# A minibinder for a DUF190 domain-containing protein

The target is a DUF190 domain-containing protein.

Target sequence: MNPQNLQRGVHLTFYCHSRARHDGVLLSEWLLEQAKQRGIGGGSVFRAIAGFGRHGVLHEEQFFELADDLPVKIEFLLRDEQAATLLQLVRDAGVDATYARWPADFEMLGKQ

Starting binder: SEVIENPPLAIAADATLDDITETAKEVAEELEAAGIPVEELFIYQDPNDPDVFEVLFLSEGAVVKQTLKRQ

In silico complex, binder last:
């Protein structure tokens, strides 16, 4: 592996309910826009196809339709300083979101 | 938050969403036994591979990711 082609960074994921809102817009849309304003334009949004919670999901699963508030995840592949910036922004805004971060090695293919 | 990524788990080539859900619940019980209480789990399907699923388990202060692959 050629070290000068490999970037070390962070796979940062936010989890929020699909209907969660901040400043009058969907939280996922708000987060993507805030990231874009700070030069972070590569976020992706994915919606869960099923979800279950401990507080009653198992006993009601026969009669429970998949809720329309299933979470979305918003994923970024970032340098460490970008991840720190985005996390601080989210903390300062006081939004109700869970996050996870994983170390990631990545390479920008096709760039010159 | 603590982040845990389990190795991918193979499931039957004909696994249904019910089968995938049952597997996810079994993994949740294993996490509970290992001291990671699971509050919620969510299932995502890979948009580029309909035979690949990602199960996310949310706990206090931890996220666990389990990939399930048909076949």
């Amino acid at each position: 592996m050629n070290p000068q082609n490999l970037q070390r960074g962070v796979h940062l994921t936010f989890y929020c309910h699909s209907r969660a809102r901040h400043d009058g817009v969907l939280l996922s849309e708000w987060l993507l826009e805030q990231a874009k304003q700070r030069g972070i334009g590569g976020g992706s949004v994915f919606r869960a196809i099923a979800g279950f919670g401990r507080h009653g999901v198992l006993h009601e699963e026969q009669f429970f339709e998949l809720a329309d508030d299933l979470p979305v995840k918003i994923e970024f592949l970032l340098r460490d300083e970008q991840a720190a910036t985005l996390l601080q922004l989210v903390r300062d805004a006081g939004v109700d979101a869970t996050y996870a971060r994983w170390p990631a090695d990545f390479e920008m293919l096709g760039k010159q | 938050s603590e982040v845990i990524e389990n190795p991918p788990l193979a499931i039957a080539a004909d696994a249904t969403l019910d089968d995938i859900t049952e597997t996810a619940k079994e993994v949740a019980e294993e996490l509970e036994a290992a001291g990671i209480p699971v509050e919620e789990l969510f299932i995502y399907q890979d948009p580029n591979d309909p035979d690949v699923f990602e199960v996310l388990f949310l706990s206090e202060g931890a996220v666990v990711k389990q990939t399930l692959k048909r076949q």

All structures and binding effects here are computed rather than measured, and may be mistaken.

## 1. F42->Q

The modeled complex suggests that F42->Q greatly tightens binding relative to the starting design. On binder strand 3, the phenylalanine lies against target G51 and P71; glutamine keeps only P71. Meanwhile, binder helix 1 gains contacts, L17 with target I49, and K25 and A28 with target F63. Removing the ring may let the binder settle closer. Q42 is carried forward.

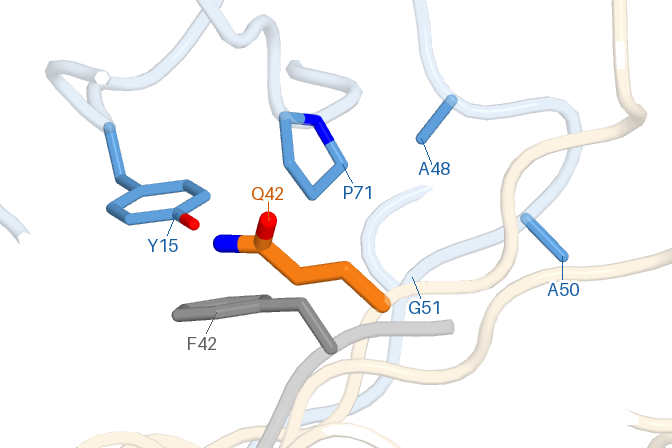
F42->Q, with the old side chain in gray, the new one in orange, and target Y15, A48, A50, G51 and P71 in blue. Throughout, dashed lines are the polar contacts of just the one model drawn; a bond that most other predictions lack is treated as absent in the text.

## 2. V3->A

Predicted affinity after V3->A stands above that of the best design so far. Valine on binder strand 1 touches target A100 and W102. Alanine touches only W102, which binder V63 now reaches too, so a small residue may leave room for neighboring packing. A3 is kept.

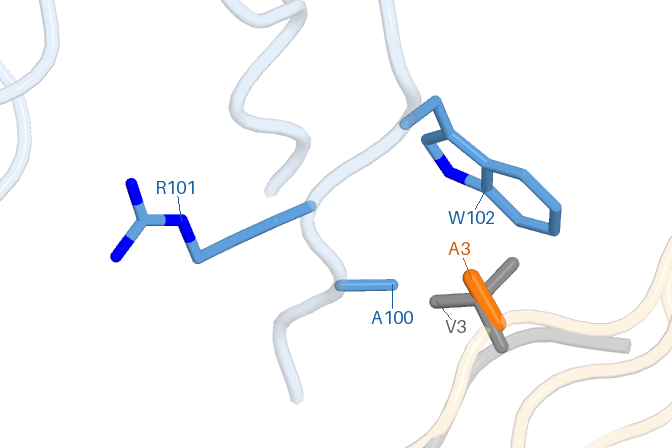
V3->A beside target A100, R101 and W102.

## 3. V38->L/E40->Y/K65->I

Introduced into the binder, V38->L/E40->Y/K65->I severely compromises predicted affinity. On strand 3, E40 hydrogen-bonds to target H17 and rests against H17 and L66; tyrosine trades all this for contact with G53. Loop residue 38 exchanges packing against target F63 for a backbone hydrogen bond to R54, while residue 65 stays on target W102. The lost histidine bond is a plausible cause, but the mutations are not separated. None is kept.

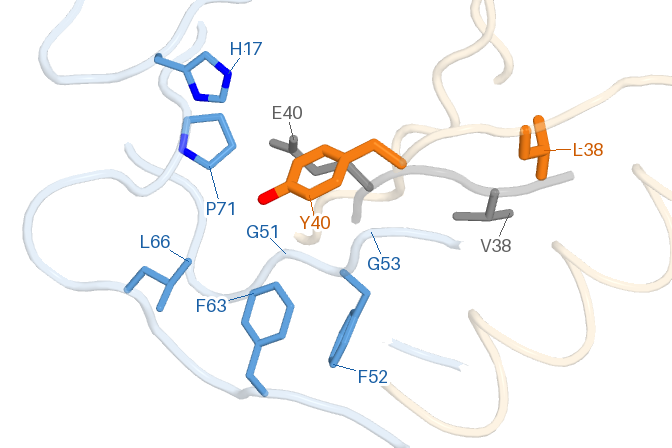
E40->Y and V38->L amid target H17, G53, F63 and L66.

## 4. S1->L/E32->T/Q45->Y

For S1->L/E32->T/Q45->Y, the computed result is much weaker binding. Leucine at the binder's N-terminus contacts target T98, Y99 and A100 but gives up serine's hydrogen bond to the Y99 backbone. On helix 1, T32 replaces a salt bridge to target R54 with a hydrogen bond, and Y45 still meets target I49. The added packing apparently cannot repay the losses, though any of the mutations could be responsible. The variant is dropped.

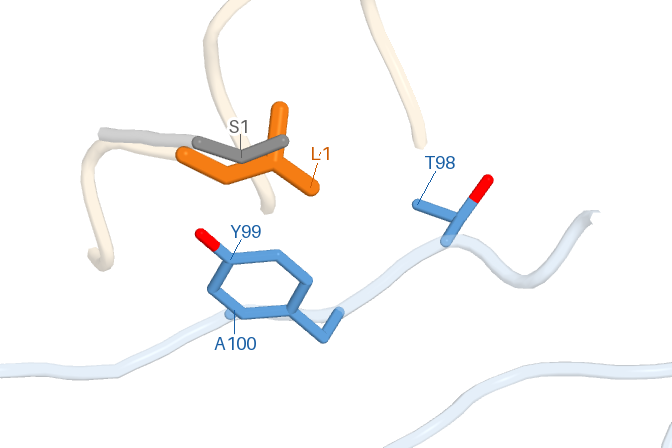
S1->L next to target T98, Y99 and A100.

## 5. Q45->M

The model suggests that Q45->M loosens binding compared with the best design so far. Glutamine on binder strand 3 rests on target I49, which methionine only grazes. Helix 1 also loses its contacts with target F63 and the salt bridge from binder E29 to target R54. Extra hydrophobicity seems of little use without a snug fit, and Q45 stays.

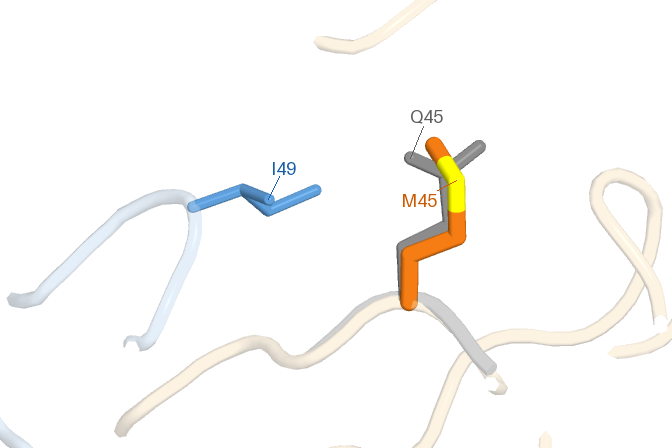
Q45->M beside target I49.

## 6. T21->I

Computed affinity after T21->I falls below that of the best design so far. Both residues contact target F52 from helix 1, but binder K25, E29 and E40 lose interactions with target F63, R54 and H17, respectively. The larger side chain may nudge the binder out of place. T21 is retained.

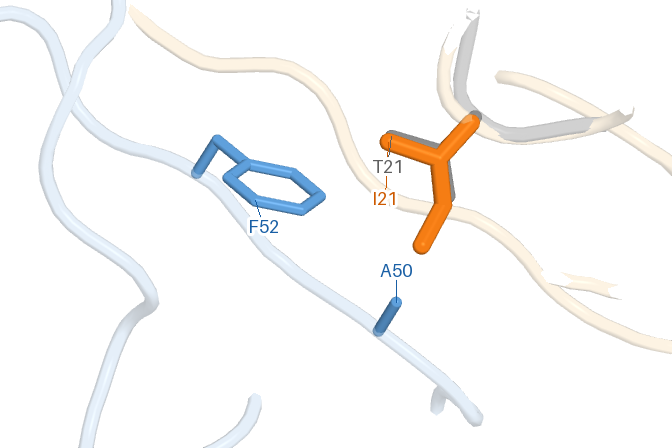
T21->I near target A50 and F52.

## 7. E29->D

Placed in the binder, E29->D leaves predicted affinity essentially conserved. Aspartate on helix 1 forms the same salt bridge to target R54 as glutamate, so the shorter reach appears sufficient. The design keeps E29.

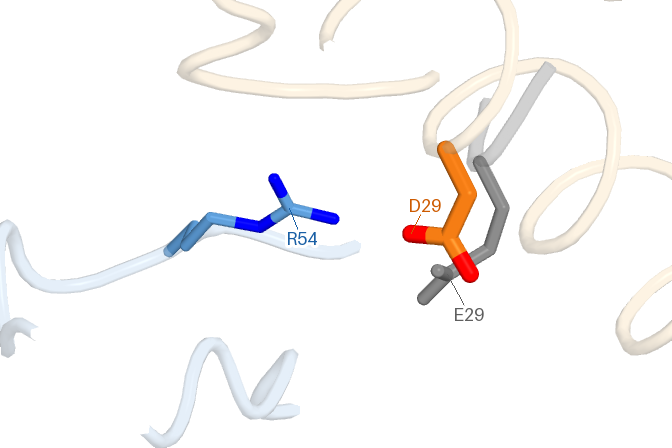
E29->D with target R54.

## 8. E39->K

The calculation for E39->K gives roughly unaltered binding. This strand 3 residue pairs with target R54 backbone to backbone, which probably explains why reversing its charge is tolerated. Binder P47 loses contact with target F46 at no evident cost. The mutation is not adopted.

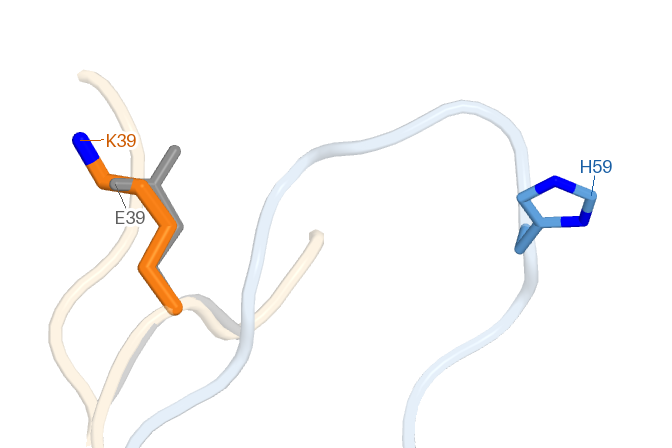
E39->K near target H59.

## 9. L17->E

Under L17->E, modeled binding is largely unaffected. Glutamate on helix 1 still contacts target I49, presumably through its methylene groups, although binder I43 and Q45 lose their packing against target A50 and I49, respectively. L17 remains.

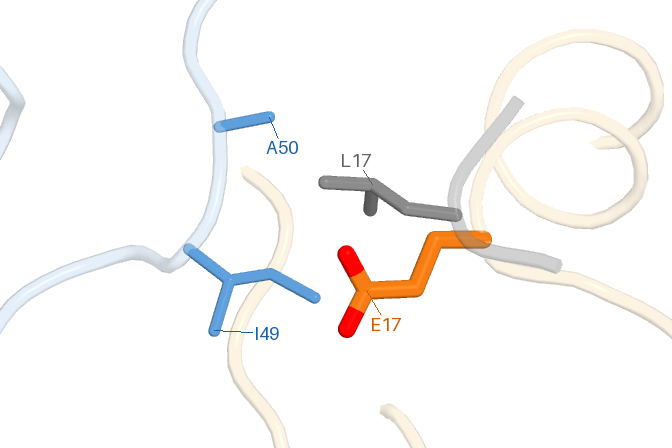
L17->E alongside target I49 and A50.

## 10. Y44->Q

The modeled complex indicates that Y44->Q sharply loosens binding versus the best design so far. From binder strand 3, tyrosine spans target F46, R47, A48, V72 and K73. Glutamine gains a hydrogen bond to the F46 backbone but lets go of R47 and V72, and binder E29 loses its salt bridge. This patch seems to need the breadth of an aromatic ring, and Y44 stays.

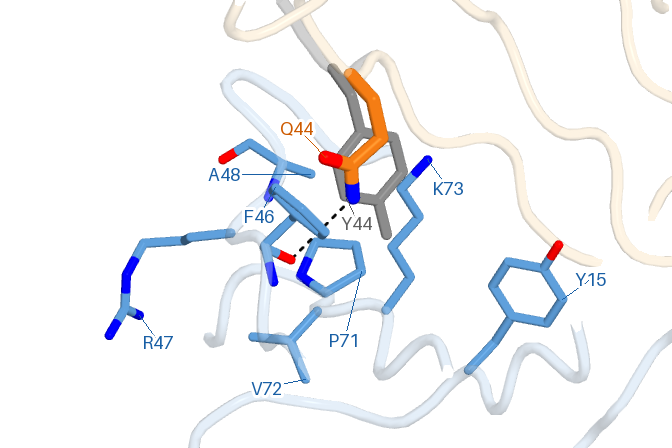
Y44->Q among target F46, R47, A48, V72 and K73.

## 11. L41->G

Expected affinity after L41->G is about level with that of the best design so far. Glycine gives up leucine's packing against target F52 and F63 but preserves the strand 3 backbone hydrogen bond to F52. Helix 1 contacts rearrange, perhaps in compensation: binder A24 replaces T21 on target F52, and binder L17 reaches target A50. The design keeps L41.

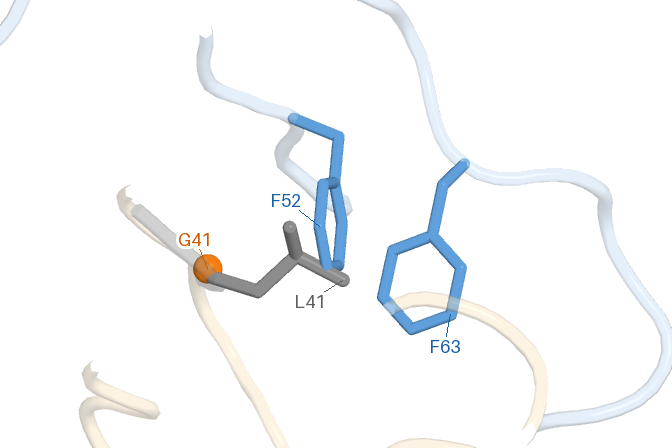
L41->G beside target F52 and F63.

## 12. E40->S

Introducing E40->S into the binder compromises predicted affinity. Serine merely brushes target F52 and G53, apparently too short for glutamate's hydrogen bond to target H17 and its packing on H17 and L66. Helix 1 also loses contacts with target F63 and R54. Together with the earlier tyrosine variant, this argues for a long, flexible hydrogen-bond acceptor, and E40 is retained.

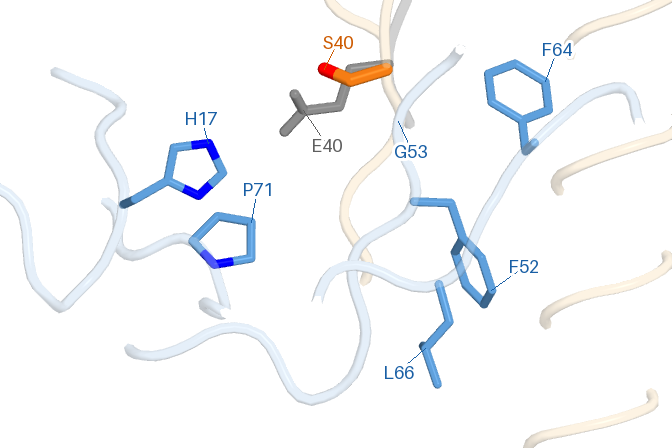
E40->S with target H17, F52, G53 and L66.

## 13. A3->L/K25->T/Y44->A

For A3->L/K25->T/Y44->A, computed binding is far weaker. The binder cannot be placed reliably, so there are no new contacts to interpret. Losing Y44 is the natural suspect, given the glutamine result, but enlarging A3 beside target W102 or shortening K25 over target F52 and F63 may contribute. The variant is discarded.

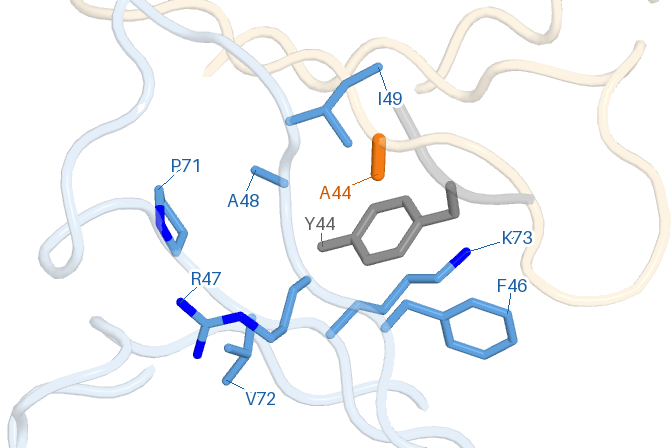
Y44->A shown with target F46, R47, A48, V72 and K73.

## 14. V38->I

With V38->I, predicted binding is practically unaffected. Both branched hydrophobic side chains reach target F63 from the binder loop. The bridge from binder E29 to target R54 disappears, suggesting that its loss alone does not explain the earlier declines. V38 stays.

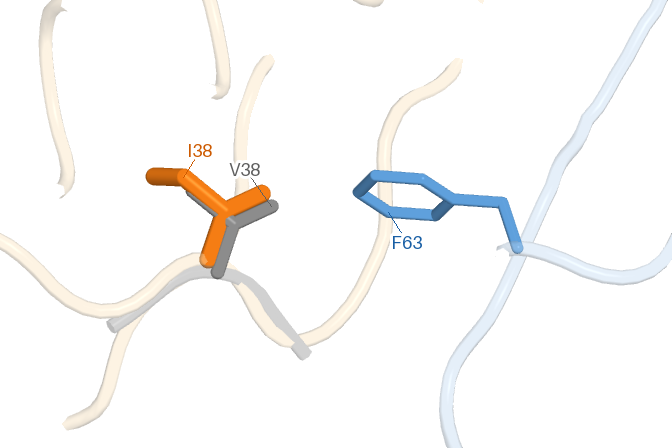
V38->I next to target F63.

## 15. E5->L/E32->D/L56->V

The model suggests that E5->L/E32->D/L56->V tightens binding over the best design so far. On binder strand 4, the smaller V56 still contacts target Y15, and binder L58 now joins it. D32 holds the salt bridge to target R54 but leaves target H59, while binder E29 loses its bridge. Residue 5, on strand 1, only skims target W102 either way. Better packing around Y15 could explain the gain, but no mutation can be credited alone. All three are carried forward.

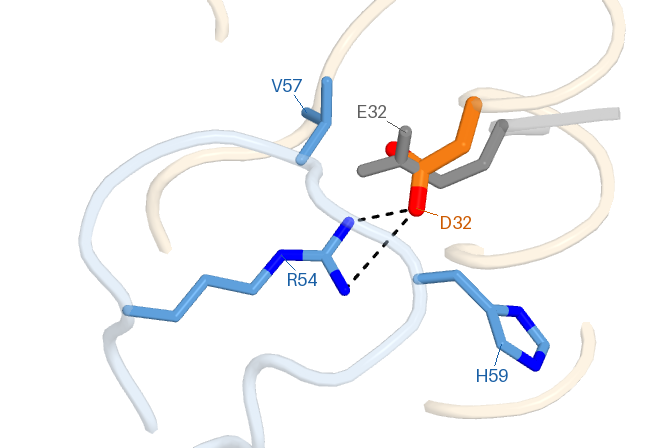
E32->D near target R54, V57 and H59.

## 16. A3->I/T21->V/Q42->V

Predicted affinity after A3->I/T21->V/Q42->V stands far below that of the best design so far. Binder I3 adds contact with target R101, while V21 and V42 remain on target F52 and P71. However, binder S1 loses its hydrogen bond to target Y99, and binder K25 and A28 leave target F63. More hydrophobic residues also fared worse at each of these positions earlier, so the cost may be shared. None is kept.

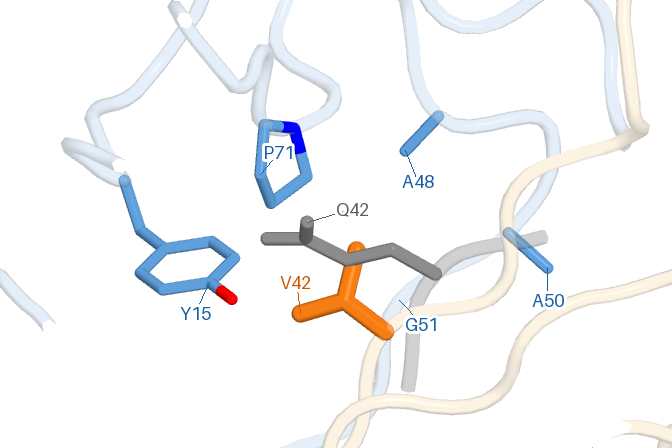
Q42->V among target Y15, A48, A50, G51 and P71.

## What this target wants

The best design overall is variant 15, carrying V3->A/E5->L/E32->D/F42->Q/L56->V, and it is predicted to bind far more tightly than the start.

Final binder: SEAILNPPLAIAADATLDDITETAKEVAEELDAAGIPVEELQIYQDPNDPDVFEVVFLSEGAVVKQTLKRQ

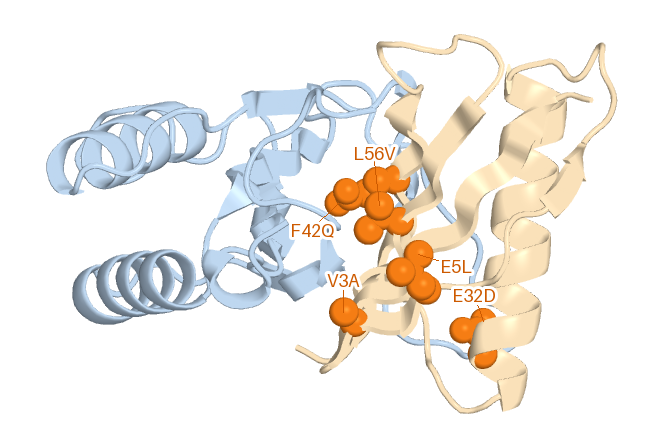
The final complex, with the target in pale blue, the binder in pale orange, and side chains that differ from the start as orange spheres.

The predictions favor an interface built on strand pairing, with the backbones of binder residues 39, 41 and 43 bonded to target R54, F52, A50 and I49. Positions 39 and 41 tolerate the drastic replacements tried. Their neighbors are choosier: a broad aromatic at 44, glutamate at 40 to reach target H17, and glutamine at 42 and 45.

Around that strand, the favored binder has a small residue at 3 against target W102, threonine at 21 on target F52, and K25 and A28 against target F63. It also has serine at 1, an acid at 32 for target R54, and aliphatic residues at 56 and 58 on target Y15, although these were never tested individually.

The models argue against shrinking binder Y44 or E40, and against adding hydrophobic bulk at 3, 21, 42 or 45, where a local contact often survives while others across the interface are lost.